# A nanobody against an XRE family transcriptional regulator

The target is an XRE family transcriptional regulator from Pseudonocardiaceae, and the sequence used here may be just one domain of it.

Target sequence: MGDIEPTHVDLLISKYANGRSIAEIERENGLTAGALGHHLKPSQRGGAPKFEVLMRFVAALDAPLREVSSAFFADAGAAMDGGEPLPPRAVRLTEQYLGLDPTRRRIADRMIQALVDDQTAETR

The site spans helical residues K15, Y16, E24, R27, E28, N29, A59 and A60, and loop residues N18, R20, G30 and D62. The binder is a nanobody, and both chains are numbered sequentially, without an antibody numbering scheme.

Starting binder: QVQLQESGGGLVQAGGSLRLSCAASGSTFSNQKMTWYRQAPGKQREWVATMNRFGVLNYASSVEGRFTLSRDNAKNTVYLQMNSLKPEDTAVYYCNLRRGPSQYWGQGTQVTVSS

Predicted starting complex, target first:
């Protein structure tokens, strides 16, 4: 049960729910039942949500639009390509990498390659 | 450091009124989500009312029409005006502030409504 990697949206919810269920969050925000929960079903994560839906999650979770949209689009993008989505940790690392200047990116590249080489040597 | 302090609780007869206050330090209530919860002995904490960061108010059905949530930004204080109180409103009332992924709780104020 706990072996499945959480989706980006799962982690977003976990971060901002403060231990509340989705139903509790819906009630506290004056939303009809399912107004958030419908969009969390696996069958609904295959496409990009409408802006109205993104803003509903922003308001209900008190989460920034950037984080909400990033989570939904990452999950939707992977589903549209027919592949498994990148783990949220990998997405975060990519964002950190792209935030580095070119000099630090080059350093990061070397560090990652050294770890890859070390792991390869261990498996021989 | 964010701290919240509730006040205004007490003993009141059924049909009476109380006004609860929640004063904040270390953060402001403007542009933050502010929620009142209550907990009766032996029961789970129950949602009462929320002001979201845009100022939209939502109330639990059990209190709608009787309770009014408001905010005074100059005093960094939120209020819960409780009218037409019933014995089932007896509980410890907690103020909650949510700021992004973080939440903060006050220590609570006791409200007791006698029949």

Every structure and outcome here is a computed prediction, and none has been tested experimentally. Each design is built on the current lead, initially the starting binder, and compared with it.

## CDR2, CDR3 and the surface around the target's E28

R53K+R98L+G100V ranks far worse. In the starting binder, R53 in CDR2 forms a salt bridge with the target's D62. R98 in CDR3 bridges to the target's E28 and hydrogen-bonds to N18, despite lying against the like-charged R20, while binder G100 grazes Y16 and D62. Leucine cannot supply R98's polar bonds, but the variant has no reliable placement, and the swaps cannot be judged separately.

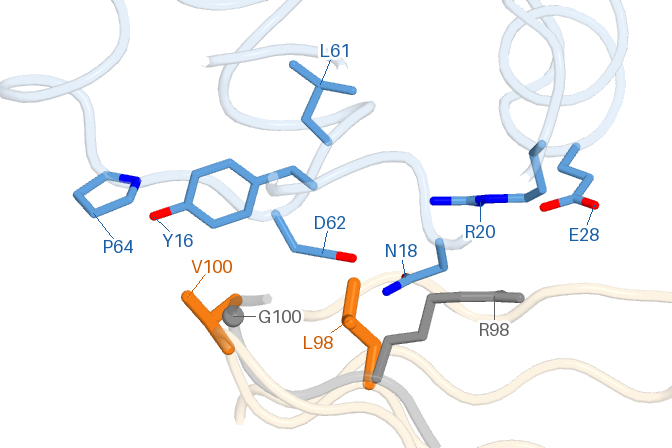
R98L and G100V laid onto the earlier pose near target Y16, N18, R20, E28 and D62, with old side chains gray, new ones orange and target residues blue. These views use one predicted model apiece and draw its polar contacts as dashes; the text counts only contacts that most of the models share.

T50I alone is predicted to impair binding severely. T50, in CDR2, only brushes the target's E28, yet with isoleucine the model cannot settle on a complex. So light a contact does not explain the loss, though threonine's particular size and hydroxyl may matter.

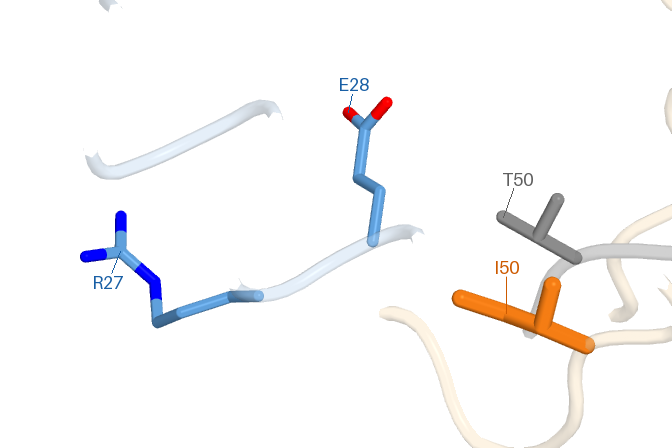
T50I beside the target's R27 and E28.

N58H+R98L+P101I also ranks far worse. Binder N58, in CDR2, normally rests against the target's N29 and hydrogen-bonds to the G30 backbone. Binder P101, in CDR3, lies against K15 and Y16 and bonds to N18 through its backbone. The docking is now uncertain. Losing R98's charge or proline's rigidity could each contribute.

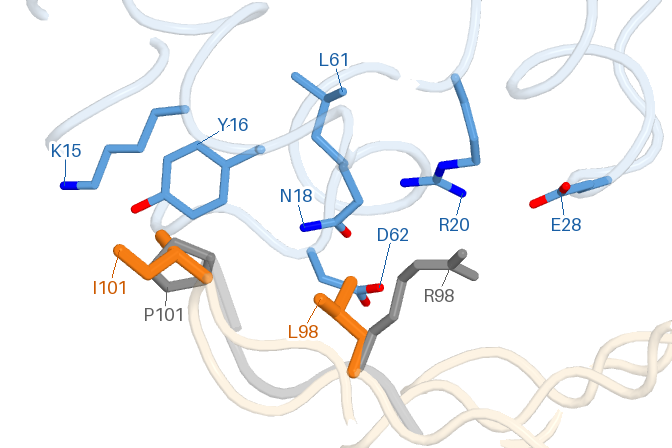
P101I and R98L overlaid on the earlier pose, near target K15, Y16, N18, R20 and E28.

## CDR1, its neighbours and the target's D62

K33D+R98K+S102F is predicted to impair binding greatly. K33, in CDR1, forms a salt bridge with the target's D62 and hydrogen-bonds to N29 and the A60 backbone, while binder S102 just reaches N18. No dependable complex emerges. Aspartate could be repelled by D62, and lysine keeps R98's charge without its broad hydrogen-bonding group, but neither effect is isolated.

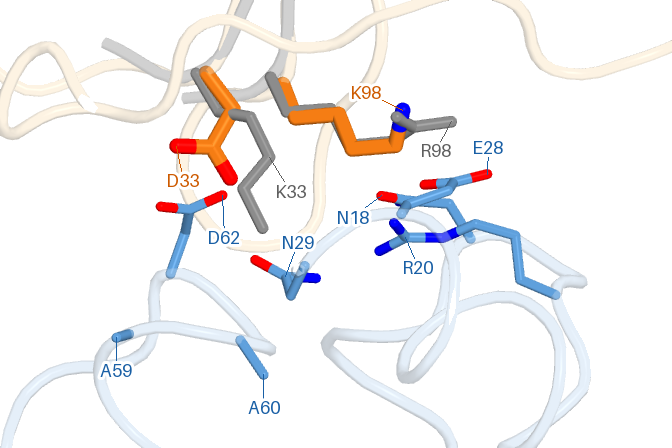
K33D and R98K placed on the earlier pose, among target N18, R20, E28, N29, A60 and D62.

K33P ranks far better and becomes the current lead. Proline gives up the lysine's salt bridge and hydrogen bonds and simply sits against the target's D62. It also removes a positive charge from the vicinity of the target's R20. Relief of that repulsion, or a better fit for a compact residue, may outweigh the lost bonds. A well-connected side chain is not necessarily a helpful one.

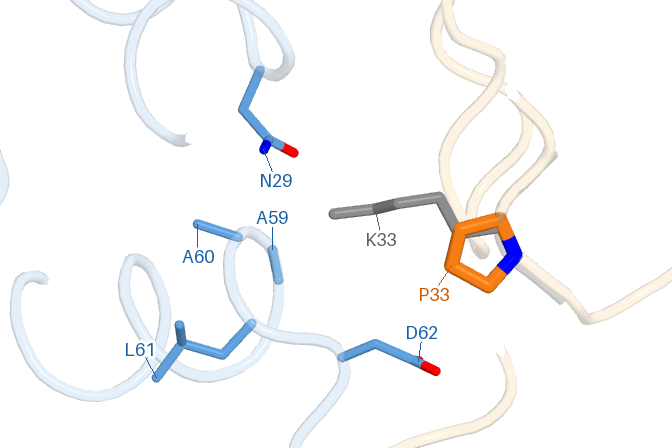
K33P near the target's N29, A59, A60 and D62.

S102D leaves the ranking about the same and is not kept. Serine and aspartate both make only glancing contact with the target's N18, so the added charge appears to find no partner.

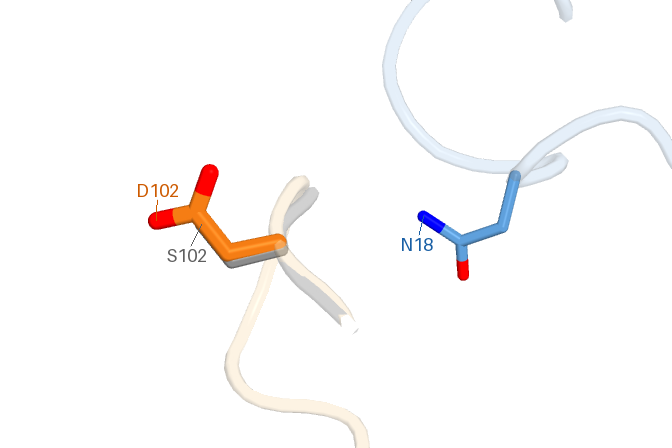
S102D next to the target's N18.

F29V+N52K+S102D is predicted to improve binding, and all three swaps enter the current lead. Binder position 29, in CDR1, stays off the target, and D102 still skims N18. In CDR2, N52 scarcely reached the target's N29, whereas K52 lies against it, hydrogen-bonds to it and to the A59 backbone, and forms a salt bridge with D62.

In exchange, binder R53 loses its bridge to D62, F54 leaves A59, and N58 loses its bond to the G30 backbone. The long, positive lysine is the likeliest source of the gain, although F29V is not tested separately.

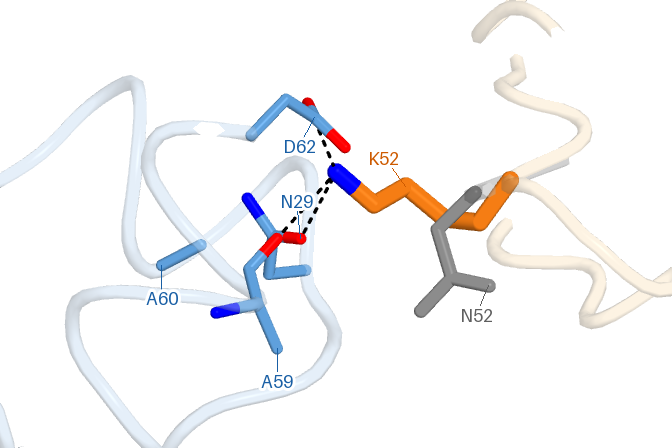
N52K with the target's N29, A59, A60 and D62.

P33H+R53Y+G100A ranks far worse. In the current lead, P33 sits against the target's D62, R53 only grazes it, and G100 lightly meets Y16, N18 and D62. Two rings and an added methyl might crowd this area, but the predicted arrangement is too uncertain to tell.

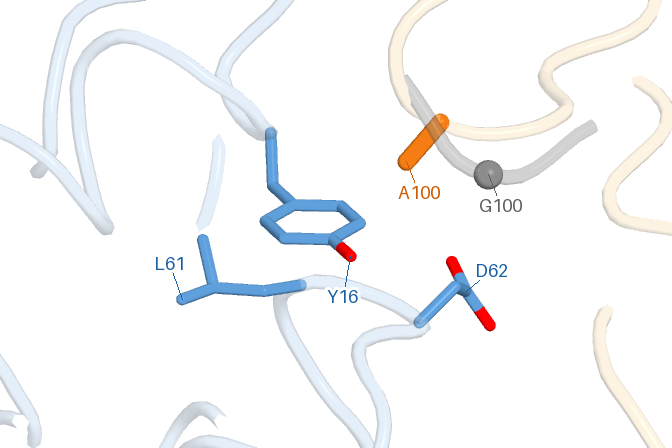
G100A superimposed on the earlier pose, near target Y16, L61 and D62.

## The CDR loops along the target's N18 and N29

T50G+G100S+D102N ranks worse. Binder G50 loses threonine's light touch on the target's E28, S100 settles against Y16 and hydrogen-bonds to N18, and N102 remains marginal. Binder K52 and R53 gain contacts around the target's A60 and D62, but framework W47 parts from R27, and K52 and N58 no longer lie snugly against N29. The binder seems to shift, gaining on one side at a greater cost on the other.

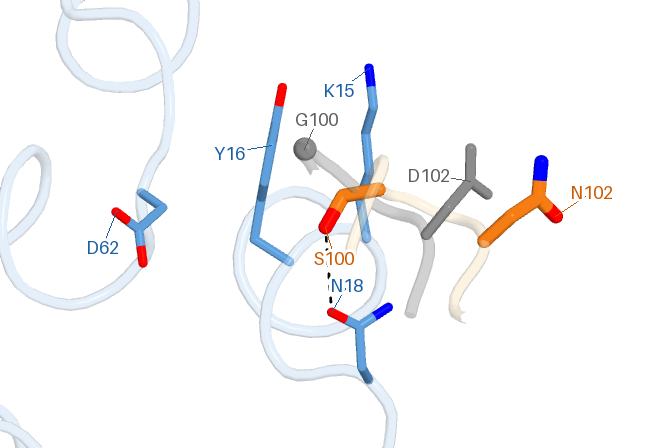
G100S and D102N near the target's K15, Y16, N18 and D62.

K52D+N58K+D102Q is predicted to impair binding. D52 loses all of the lysine's contacts, as might be expected of a short acid near the target's D62. Binder N58 had been bonding to the target's E28 backbone, while K58 only leans on N29 and G30. Q102 stays peripheral. Binder R53 regains its salt bridge to D62 and framework Y37 closes against E28, which apparently does not compensate.

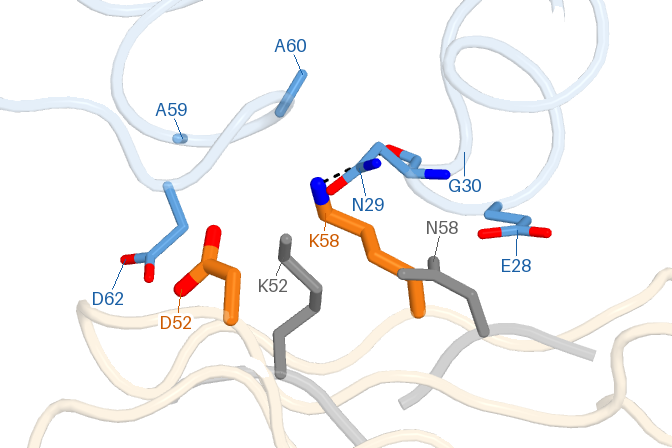
N58K and K52D beside target E28, N29, G30, A59 and D62.

Q32N makes no appreciable difference to the ranking and is dropped. Neither amide at this CDR1 position keeps contact with the target, and binder K52's looser fit against the target's N29 carries no evident cost.

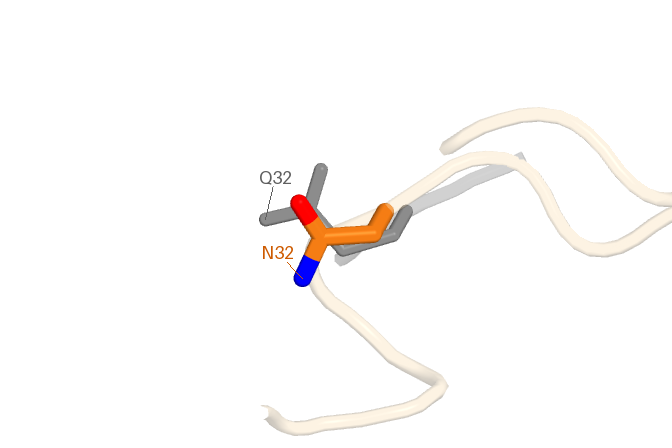
Q32N, with no target residue close enough to be drawn.

With G100W alone, the design ranks far worse. The largest side chain replaces a glycine that lies just beside the target's Y16, N18 and D62, and the complex is no longer predicted with confidence. There may be little room here, or CDR3 may need glycine's backbone freedom. Either would fit the poorer results with valine, alanine and serine, though those came with other swaps.

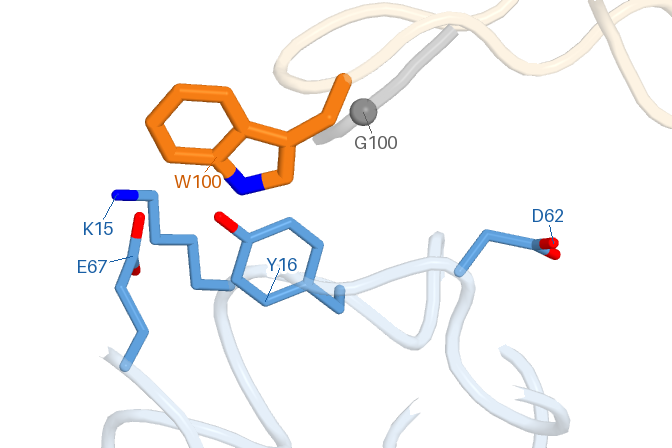
G100W set onto the earlier pose, near target K15, Y16, D62 and E67.

T50P is predicted to impair binding sharply. The slight contact with the target's E28 gives way to an unreliable complex. Proline could disturb the strand leading into CDR2, but since isoleucine fares similarly, a broader inference is that threonine helps shape this binding face.

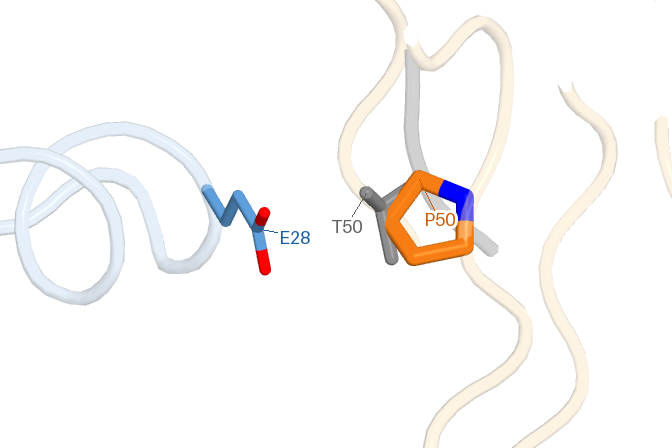
T50P beside the target's E28.

## The rims of the interface, from the target's D62 to N18

P33E+K52D+R53K ranks far worse, with no trustworthy docking. Binder P33, K52 and R53 all adjoin the target's D62. The swaps remove K52's salt bridge and hydrogen bonds and put two acids near that aspartate, so charge repulsion is a plausible cause.

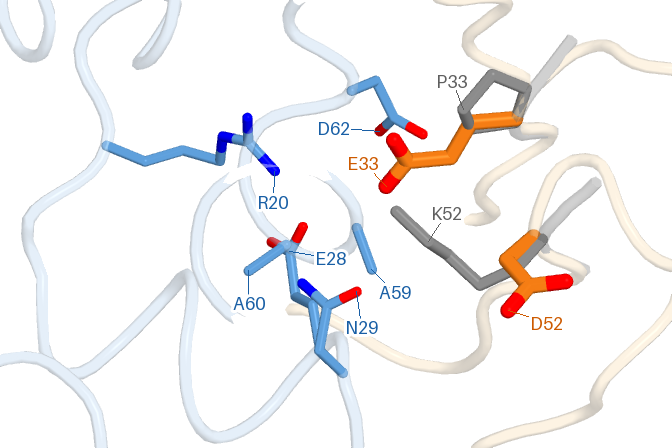
K52D and P33E mapped onto the earlier pose, near target R20, E28, N29, A59 and D62.

L57I ranks level with the current lead and is not adopted. This CDR2 position makes no lasting target contact with either of these similar hydrophobic side chains.

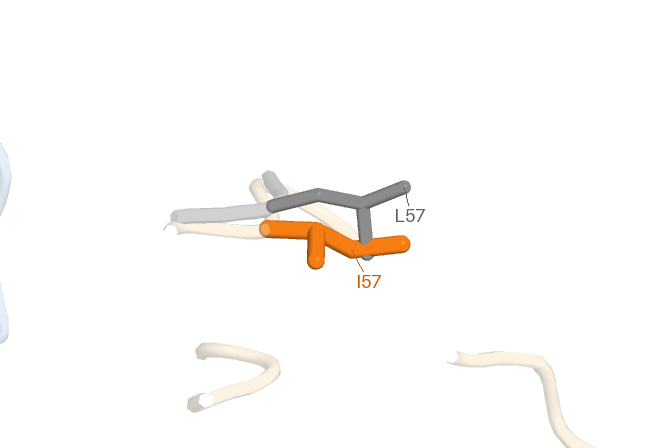
L57I, with no target residue near enough to show.

T50S+G100P+Q103W is predicted to impair binding heavily. Binder Q103, in CDR3, normally rests against the target's N18 and hydrogen-bonds to its backbone, a bond that tryptophan may be unable to reproduce. The design also alters T50 and G100, both sensitive to single swaps, and its uncertain placement leaves the cause open.

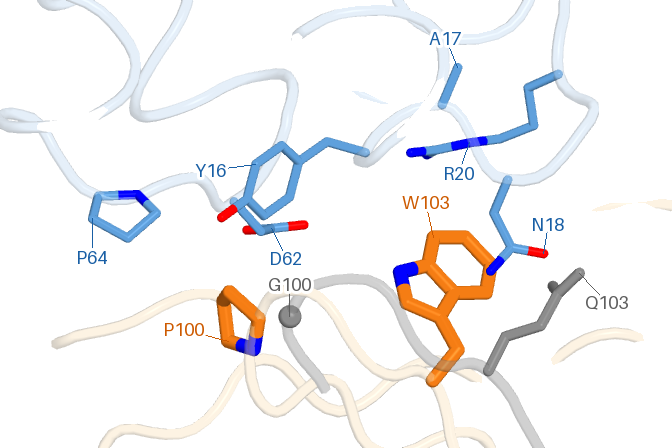
Q103W and G100P near target Y16, N18, R20 and D62.

K52D+D102E+Q103R comes out far worse in the ranking. It again removes the lysine that links the target's N29, A59 and D62, lengthens the marginal acid at binder position 102, and replaces the amide beside the target's N18 with a positive group. No convincing complex forms. K52D is a suspect, but its milder outcome in another combination suggests that the accompanying swaps matter too.

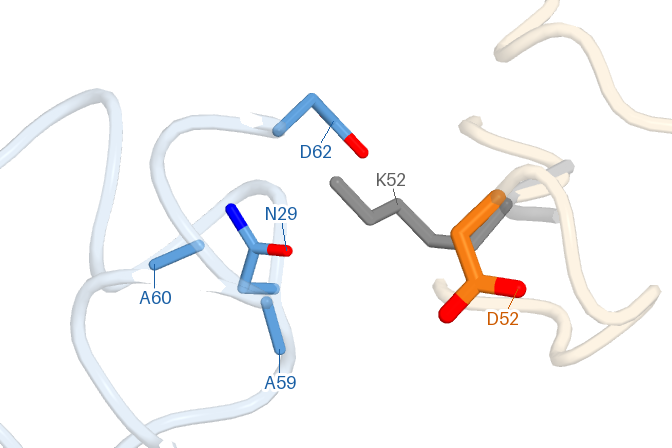
K52D laid onto the earlier pose, by target N29, A59, A60 and D62.

K52W+R98Y+P101W ranks far worse. Large aromatics replace the binder's salt-bridge partners for the target's D62 and E28, along with the proline that fits against K15 and Y16. The model finds no credible fit, perhaps because the rings add bulk without supplying the lost charges.

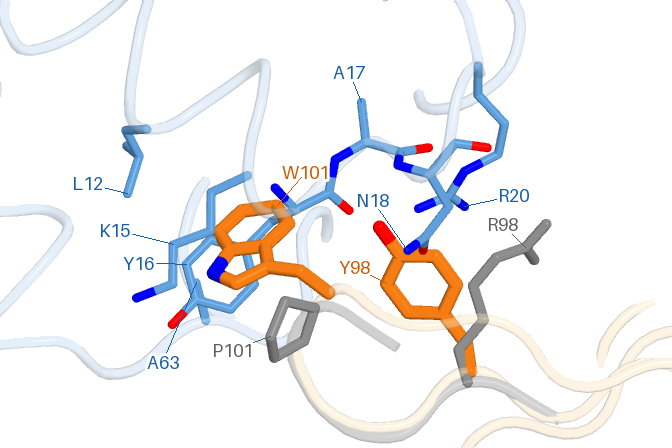
P101W and R98Y overlaid on the earlier pose, near target K15, Y16, N18 and R20.

P33T+L57I+R99Q is predicted to improve binding and becomes the current lead. Where P33 merely rested against the target's D62, T33 hydrogen-bonds to it while remaining compact and uncharged. Binder R53 also bridges to D62 again. I57 and position 99 in CDR3 stay off the target. Since L57I alone changed little, the threonine is an attractive explanation, but removing R99's charge may contribute.

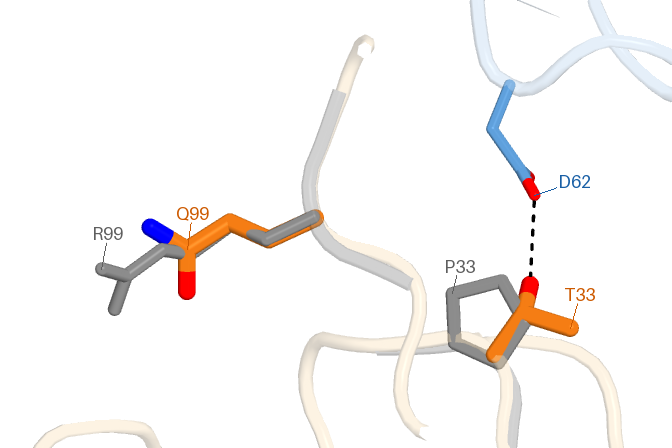
P33T and R99Q, shown with the target's D62.

## The whole interface

This last lead is the best design overall. It carries F29V+K33T+N52K+L57I+R99Q+S102D, ranks far better than the starting binder, and has a confidently predicted interface.

Final binder: QVQLQESGGGLVQAGGSLRLSCAASGSTVSNQTMTWYRQAPGKQREWVATMKRFGVINYASSVEGRFTLSRDNAKNTVYLQMNSLKPEDTAVYYCNLRQGPDQYWGQGTQVTVSS

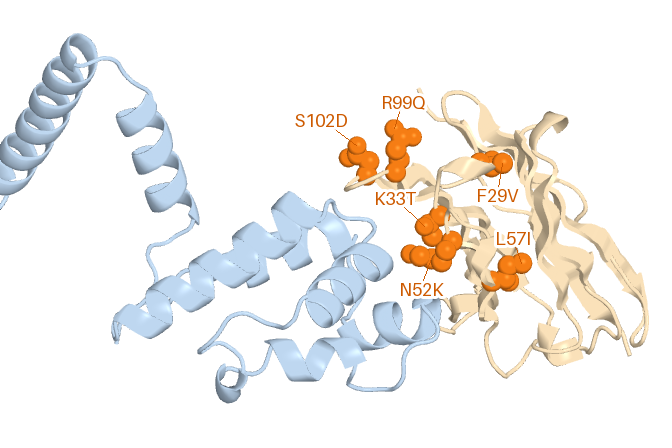
The final complex, with the target pale blue, the binder pale orange and side chains that differ from the start as orange spheres.

Around the target's D62, the predictions favor a compact, uncharged residue at binder position 33 and positive side chains at 52 and 53. T33 supplies a hydrogen bond, and K52 also reaches the target's N29 and A59 backbone.

Around the target's E28, the favored design keeps a hydrogen-bonding Y37, an aromatic W47 against R27 and E28, and an amide at N58. Binder R98 links E28 to N18, while P101 covers the target's K15 and Y16, and Q103 bonds to the N18 backbone. These residues are supported by their modelled contacts, and none was swapped alone.

The predictions favor leaving binder T50 and G100 untouched, despite their slight contacts. They disfavor lysine at 33 and, on evidence from combined swaps, acids at 33 or 52, replacement of R98, and bulky aromatics at the polar contact positions. Binder positions 32, 57 and 102 appear to tolerate modest changes.